Side-chain preferences of a minibinder against PtsH

The site on PtsH, a phosphocarrier protein from Pseudomonadota, posed a mixed chemical problem. Exposed methionines, leucines and alanines lay close to a histidine, an arginine and lysines, so a binder had to cover greasy surface while accommodating polar groups that are costly to take out of water. All structures and binding outcomes described here were computed, and none was measured.

The target sequence was: MPRATPKLFRPSEKPRRPACLPTHPFSDGLRQEENAMQKQSIEIINKLGLHARASSKFTQTASQFQSEVWVTKNGNRVNGKSIMGLMMLAAAKGSVIELETDGPDEAAAMQALADLINDYFGEGE

The starting 82-residue minibinder was: SDEELEDIARRAHRAIELAKGEPRKVIKHLRKYDKNFDALMDAEDEGDAEDAAEYLREVKRYLRKLERLGRRVARAARRARQ

Predicted complex (target, then binder):
Amino acid sequence: MPRATPKLFRPSEKPRRPACLPTHPFSDGLRQEENAMQKQSIEIINKLGLHARASSKFTQTASQFQSEVWVTKNGNRVNGKSIMGLMMLAAAKGSVIELETDGPDEAAAMQALADLINDYFGEGE
Amino acid sequence: SDEELEDIARRAHRAIELAKGEPRKVIKHLRKYDKNFDALMDAEDEGDAEDAAEYLREVKRYLRKLERLGRRVARAARRARQ
């Protein structure tokens, strides 16, 4: 009876309980994205909205991070590292956008971008 | 606060939204609008009234191109639906 491997290799019997299991850290992406991204809704509060200069500051901040950054408004999803993509959102003051950051520094990226938006993109109002 | 800049930005956002069906044409005008808007803000910050007036004219020029594009795209979309 030497299933000497104590069932660490019985995923089917305990697939829902990965059982010290062969959680393949290397294959985390295979199961889903539960720890692979951050997502937050945030309101645009500066008077000019996501205009040229604000979009430039956004992309400069986003580009400091390795994580992917995505911004969605009304179902339109654009690359947060693209000035023209951001401008195409037409996100005026009062718009609610959804930020997504996905990568090794996703939490830091989310924090930095949220802080920038909540600081009126440094515009003072 | 500068209410004129706020109005210009609002109009640009509306025009871009209307013209999303023609993204390449939007981007063409938007690059010029963006460059001049940024220069306008710098000129106003520095108190360069002559430069600010020139950049404001250019911003308005490309804003009108965006607005015309937005109206044309929106009209074409309505006709395609009946």
């Amino acid at each position: 009876m030497p299933r000497a491997t104590p069932k660490l290799f019985r995923p089917s019997e305990k697939p829902r309980r990965p059982a010290c299991l062969p959680t393949h850290p290397f294959s985390d992406g295979l199961r889903q994205e539960e720890n692979a991204m951050q997502k937050q809704s945030i309101e645009i509060i500066n008077k000019l909205g996501l205009h040229a200069r604000a979009s430039s500051k956004f992309t400069q901040t986003a580009s400091q991070f390795q994580s992917e950054v995505w911004v969605t408004k009304n179902g339109n999803r654009v690359n947060g590292k693209s000035i023209m993509g951001l401008m195409m959102l037409a996100a005026a003051k009062g718009s609610v956008i959804e930020l997504e950051t996905d990568g090794p520094d996703e939490a830091a990226a989310m924090q930095a971008l949220a802080d920038l938006i909540n600081d009126y993109f440094g515009e003072g109002e | 606060s500068d209410e004129e800049l706020e109005d210009i930005a609002r109009r640009a956002h509306r025009a871009i939204e209307l013209a999303k069906g023609e993204p390449r044409k939007v981007i063409k005008h938007l690059r010029k609008y963006d460059k001049n808007f940024d220069a306008l803000m710098d000129a106003e910050d520095e108190g360069d009234a002559e430069d600010a007036a020139e950049y404001l004219r250019e911003v308005k020029r490309y804003l009108r191109k965006l607005e015309r594009l937005g109206r044309r795209v929106a009209r074409a979309a309505r006709r395609a639906r009946q």

The binder met the target with its first two helices. Each mutant was made from the best design so far, called the incumbent, and compared with it. Binder residues discussed below are numbered 45 or lower, and target residues 47 or higher.

The first mutant combined H13→R and D42→E. In the binder's first helix, H13 lay against target G49, A90 and A92, while D42 in the second formed a salt bridge with R53. Under these mutations, predicted affinity fell steeply, and the starting design stayed. No reliable bound arrangement emerged, so there were no new contacts to interpret, and the loss could not be assigned to either mutation.

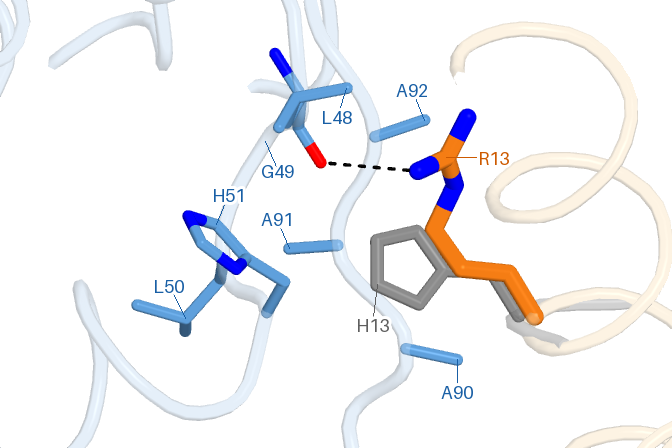
H13→R, with the old side chain gray, the new one orange, and target L48, G49, H51, A90 and A92 among the residues in blue. The close-ups each come from a single predicted structure, whose polar contacts are dashed; the text follows the consensus of the predictions, so the two can differ.

K20→R changed a binder loop residue that touched target M88 and hydrogen-bonded to its backbone. With this mutation, the modelled complex seemed more tightly bound, and the mutant became the incumbent. Arginine kept the hydrogen bond and also reached N76. Its broad, flat guanidinium group probably allowed it to donate to the backbone while covering additional surface.

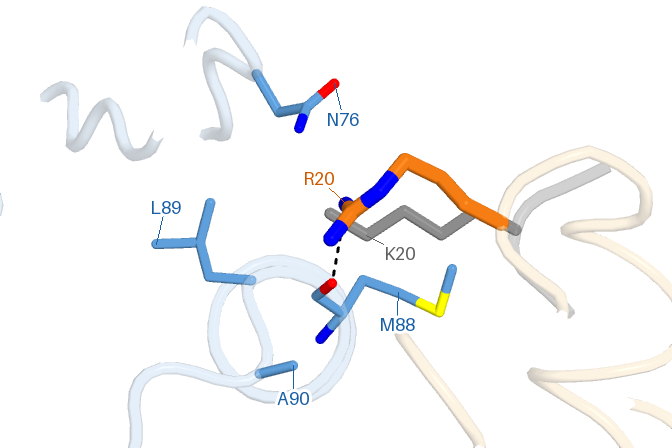
K20→R beside target N76, M88, L89 and A90.

L30→F enlarged a second-helix leucine that sat among target M84, M87 and M88. Carrying it, the binder was predicted to bind far worse than the incumbent, and leucine was retained. The mutant could not be placed on the target with confidence. A rigid aromatic ring may have been a poor match for the space between the methionines.

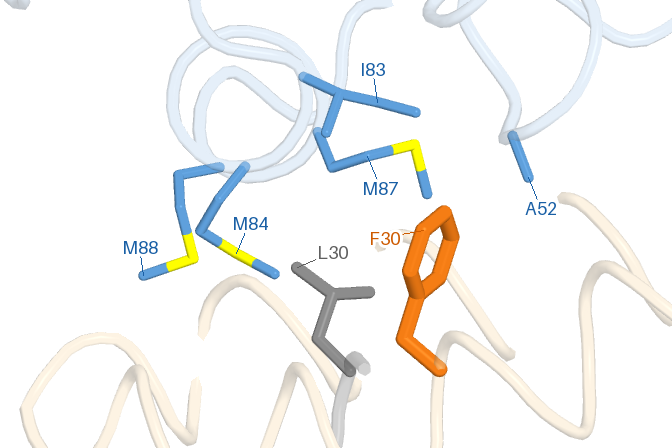
L30→F near target A52, I83, M84, M87 and M88.

M41→E put an acid in the second helix where methionine had rested on target L48 and R53. Following this mutation, computed binding was enhanced, and E41 was carried forward. Glutamate formed a hydrogen bond to H51 and a salt bridge with R53, against which it still packed. These polar partnerships apparently outweighed both the nearby negative charge of target E123 and the loss of packing between binder A9 and L48.

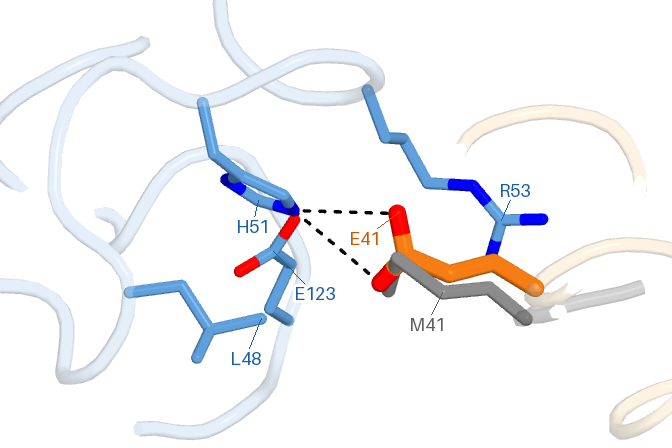
M41→E with target L48, H51, R53 and E123.

I16→F replaced a first-helix isoleucine that contacted target M88 and A90. The predicted outcome was a large loss of affinity, and the mutation was dropped. There was no dependable model of the complex, although one plausible reading was that the bulkier ring kept the helix from lying close to the target.

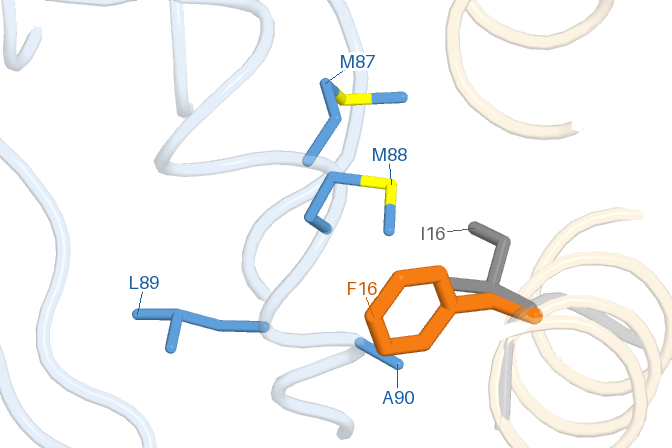
I16→F laid onto the earlier design's pose, beside target M87, M88, L89 and A90.

Y33→I removed a second-helix aromatic ring that leaned on target M87. For this mutant, the interface was expected to bind far worse, so tyrosine stayed. Its position on the target was also uncertain. The shorter, branched isoleucine might have failed to reach M87 or disturbed the packing of the binder's own helices.

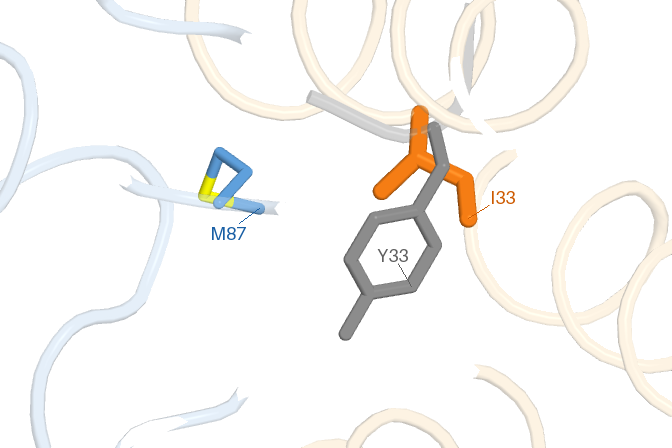
Y33→I laid onto the earlier design's pose, next to target M87.

H13→Q exchanged the histidine, which in the incumbent touched target A90 and A92, for a neutral amide. Under this mutation, predicted affinity moved sharply downward, and H13 was kept. The binder adopted a different pose, with glutamine against H51. A flexible side chain with a polar tip seemed a poor substitute for a flat ring over the two alanines.

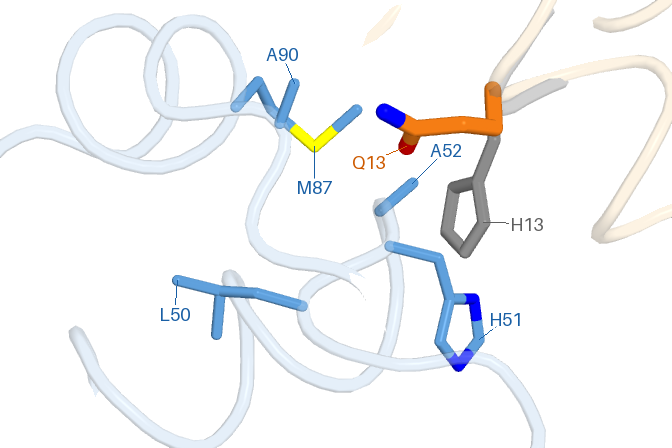
H13→Q with the old binder laid onto the new pose, showing target L50, H51, A52, M87 and A90.

D42→Y replaced one of the second-helix acids that paired with target R53. With tyrosine there, the modelled complex seemed about as tightly bound, and the incumbent stood. The ring only grazed R53, and binder D38 lost its salt bridge to that residue too. Binder E41 and D45 may have supplied enough negative charge to make those pairings dispensable.

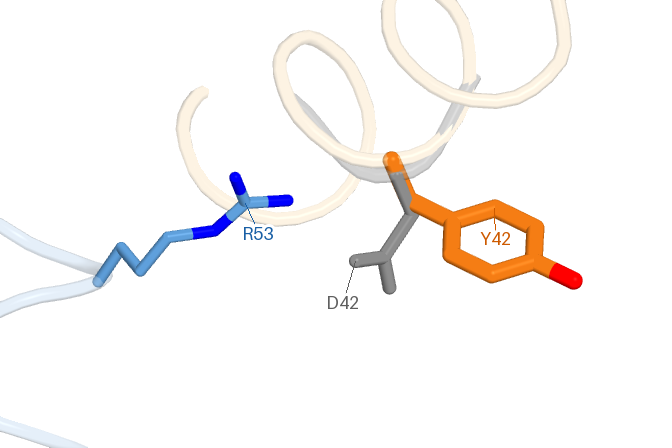
D42→Y beside target R53.

E17→D and E41→D shortened two binder acids together. E17, in the first helix, had paired with target K73 and touched A90, while E41 had engaged H51 and R53. Carrying both mutations, the binder was predicted to bind worse than the incumbent, and neither was kept. D17 held its salt bridge but left A90. D41 still touched R53 and was clear of E123, but lost its hydrogen bond and salt bridge. Elsewhere, binder F37 left H51 and A9 regained L48. Insufficient reach was a likely cause, though the two mutations were not separated.

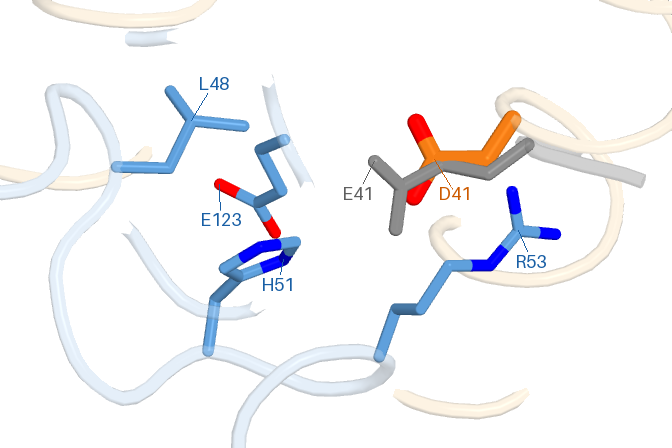
E41→D with target L48, H51, R53 and E123.

H13→R was then made alone, replacing the ring that covered target A90 and A92. Following this mutation, computed binding was greatly reduced, and the incumbent remained. Arginine touched both alanines and added a hydrogen bond to the backbone of L48, so the contacts did not explain the loss. Partly burying a charge in this largely nonpolar spot may have cost more than the bond returned.

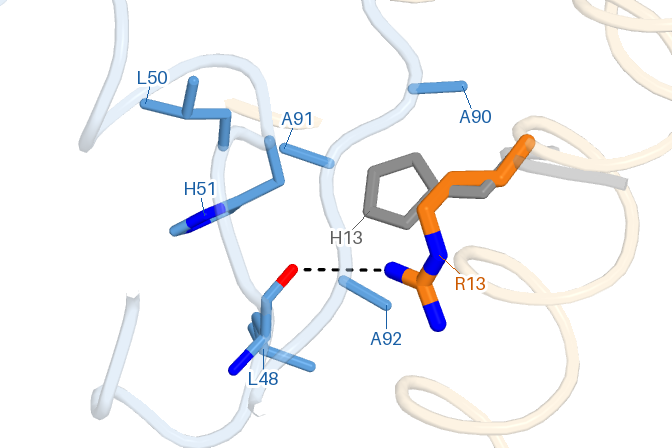
H13→R among target L48, L50, H51, A90, A91 and A92.

D38→L put a hydrophobic side chain in place of a second-helix aspartate that formed a salt bridge with target R53. The prediction was a gain of affinity, and this mutant became the incumbent. Leucine packed against A52 and R53, although binder F37 lost contact with L48. Arginine has a hydrocarbon stem as well as a charged tip, and with other acids already serving the charge, nonpolar packing was probably worth more here.

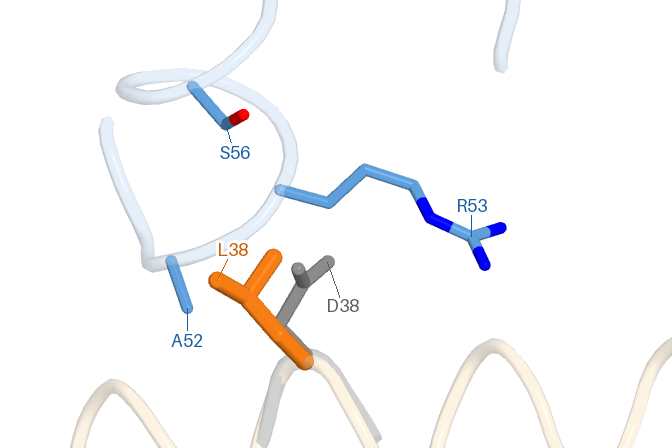
D38→L near target A52, R53 and S56.

H13→R was repeated with L38 in place, the histidine still resting on target A90 and A92. For this mutant, the interface was predicted to bind worse, and histidine again stayed. Arginine made the same alanine contacts and the same bond to the L48 backbone. The penalty was less severe in this background, but remained consistent with a cost for sheltering a charge from water.

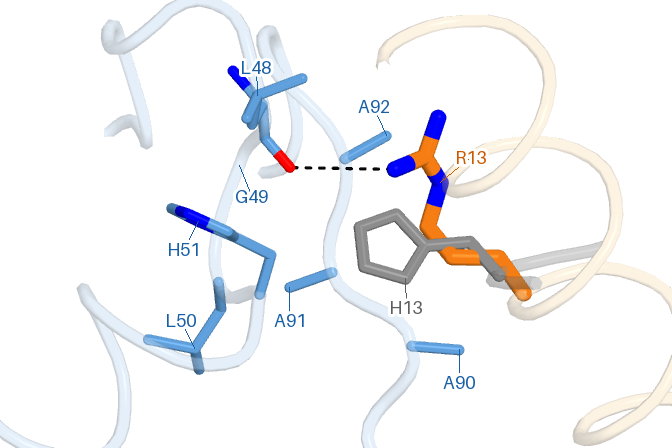
H13→R beside target L48 to H51 and A90 to A92.

L30→M offered a flexible, unbranched side chain where leucine contacted target M84, M87 and M88. Under this mutation, modelled affinity dropped a long way, and it was not adopted. Methionine touched the same three residues, leaving no obvious explanation in the contacts. Leucine's compact, branched shape may have fitted more closely while giving up less freedom of motion on binding.

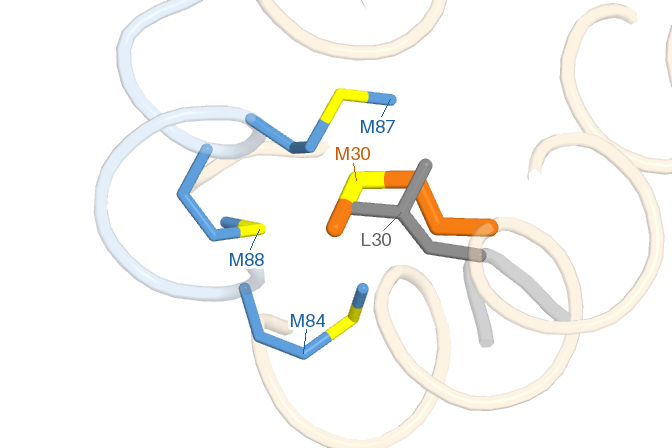
L30→M among target M84, M87 and M88.

H13→M placed a nonpolar chain where histidine met target A90 and A92. With methionine, the computed complex seemed about as tightly bound, so the incumbent was unchanged. The new side chain kept both alanines and spread onto G49, L50, H51 and A91, without evident benefit from the wider contact. Set beside glutamine and arginine, it suggested that this position accepted a flexible chain provided that its end was not strongly polar.

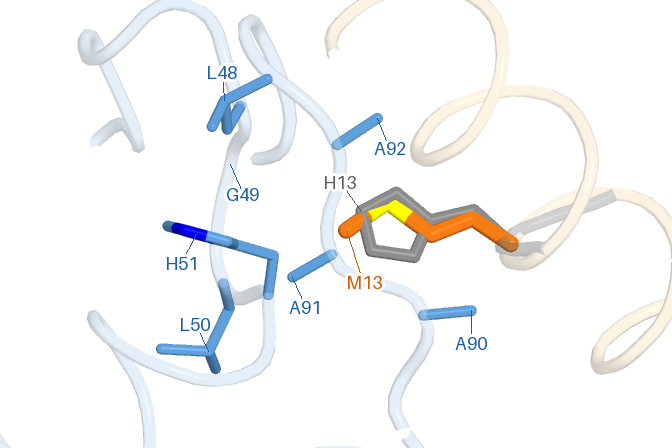
H13→M beside target L48 to H51 and A90 to A92.

A9→V and D34→V introduced a valine into each contacting helix. A9 had only brushed target L48, and D34 had lain against A52 and M84. Carrying the pair, the binder was expected to bind better than the incumbent, and both were carried forward. V9 packed against L48 and H51, and V34 against M84 and M87, while binder Y33 lost its contact with M87. Filling a gap at position 9 and removing a charge from greasy surroundings at position 34 were both plausible benefits, but neither was tested alone.

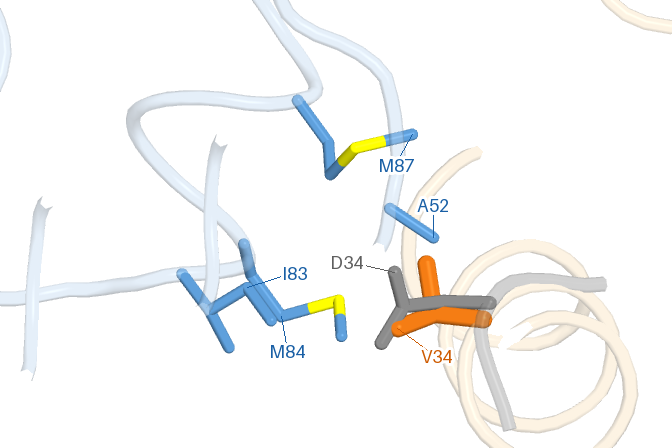
D34→V near target A52, I83, M84 and M87.

F37→Q replaced a second-helix ring that lay on target H51 and A52. Following this mutation, predicted binding was essentially unaltered, and phenylalanine stayed. Glutamine left H51 but still touched A52 and hydrogen-bonded to its backbone. Binder L5 also gained contact with L48, and V34 with A52. Together these additions may have offset the missing ring.

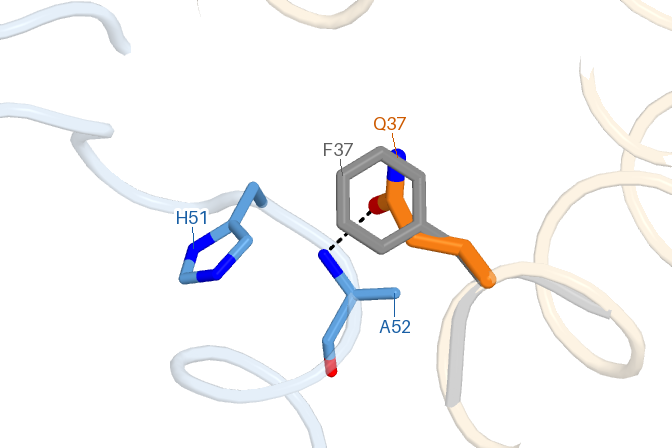
F37→Q with target H51 and A52.

E17→R reversed the charge of the binder residue that paired with target K73 and touched A90. The predicted outcome was no appreciable change in affinity, and E17 was retained. Arginine brought a like charge near K73, but kept the A90 contact and added a hydrogen bond to its backbone, while binder R20 lost contact with N76. The new bond may have compensated, or the original salt bridge may have contributed little.

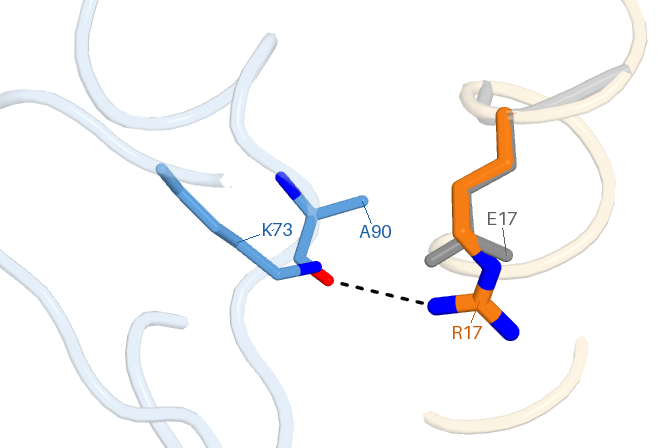
E17→R with the old binder laid onto the new pose, showing target K73 and A90.

L30→F was made again, now with V34 a helical turn away and the leucine still among target M84, M87 and M88. For this mutant, the modelled interface bound far worse, and leucine remained. This time the ring could be placed, and it touched all three methionines, but binder V9 lost L48 and L38 lost R53. Binder E41 gained a hydrogen bond to the R53 backbone and moved clear of E123. These distant changes suggested that accommodating the ring had shifted the binder at the expense of packing elsewhere.

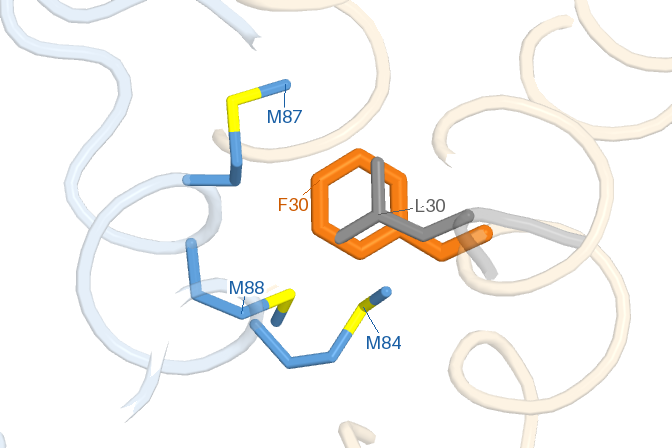
L30→F among target M84, M87 and M88.

E6→L removed a first-helix acid that lay against target K47 and L48 and formed a salt bridge with the lysine. Under this mutation, computed affinity hardly moved, and the incumbent was kept. Leucine preserved both packing contacts without the salt bridge, and binder R20 no longer sat near the like charge of K73. The ion pair was probably worth little, as is common where water competes for charged groups.

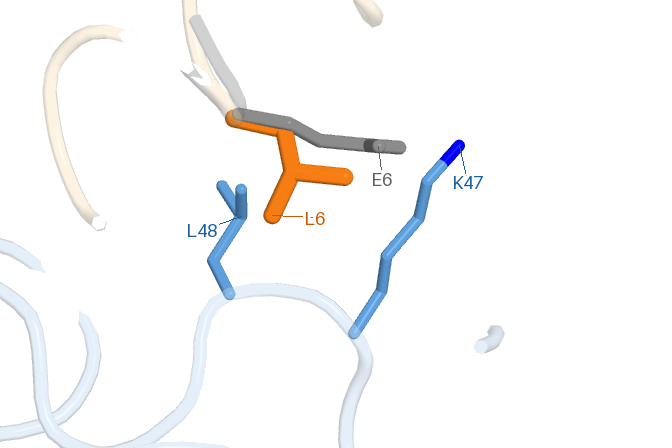
E6→L beside target K47 and L48.

The best design overall carried A9→V, K20→R, D34→V, D38→L and M41→E. It was predicted to bind far better than the starting design, and its interface was modelled with confidence.

Its sequence was: SDEELEDIVRRAHRAIELARGEPRKVIKHLRKYVKNFLALEDAEDEGDAEDAAEYLREVKRYLRKLERLGRRVARAARRARQ

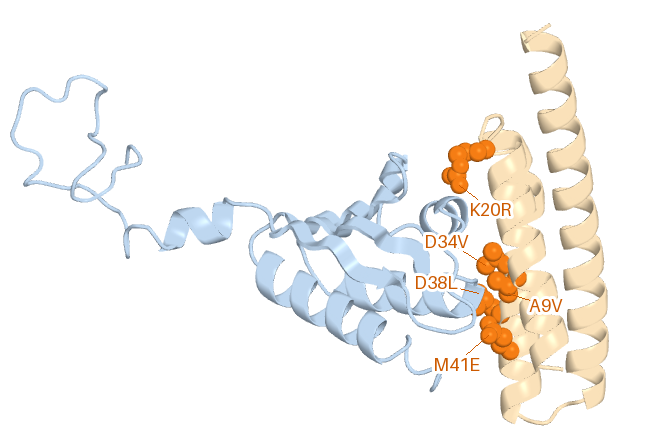
The whole final complex, with the target pale blue, the binder pale orange and the side chains that differ from the start as orange spheres.

Taken together, the predictions favored a closely fitted nonpolar surface over target M84, M87, M88 and A90. Binder L30 and I16 appeared central to it, and greasiness alone was insufficient, since phenylalanine at either position or methionine at 30 was heavily penalized. Tyrosine was preferred to isoleucine at 33, although its contact with M87 was absent from the final model. Valines at 9 and 34 were favored as a pair. Position 13, facing target A90 and A92, suited histidine or methionine, with arginine and glutamine best avoided.

Around that surface, the predictions favored polar side chains long enough to reach their partners: arginine at binder position 20 for target N76 and the M88 backbone, and glutamate at 41 for H51 and R53. With acids already around R53, leucine served better than another aspartate at 38. Positions 6, 17, 37 and 42 each tolerated a very different side chain and looked the freest to vary, though shortening the acids at 17 and 41 together was disfavored.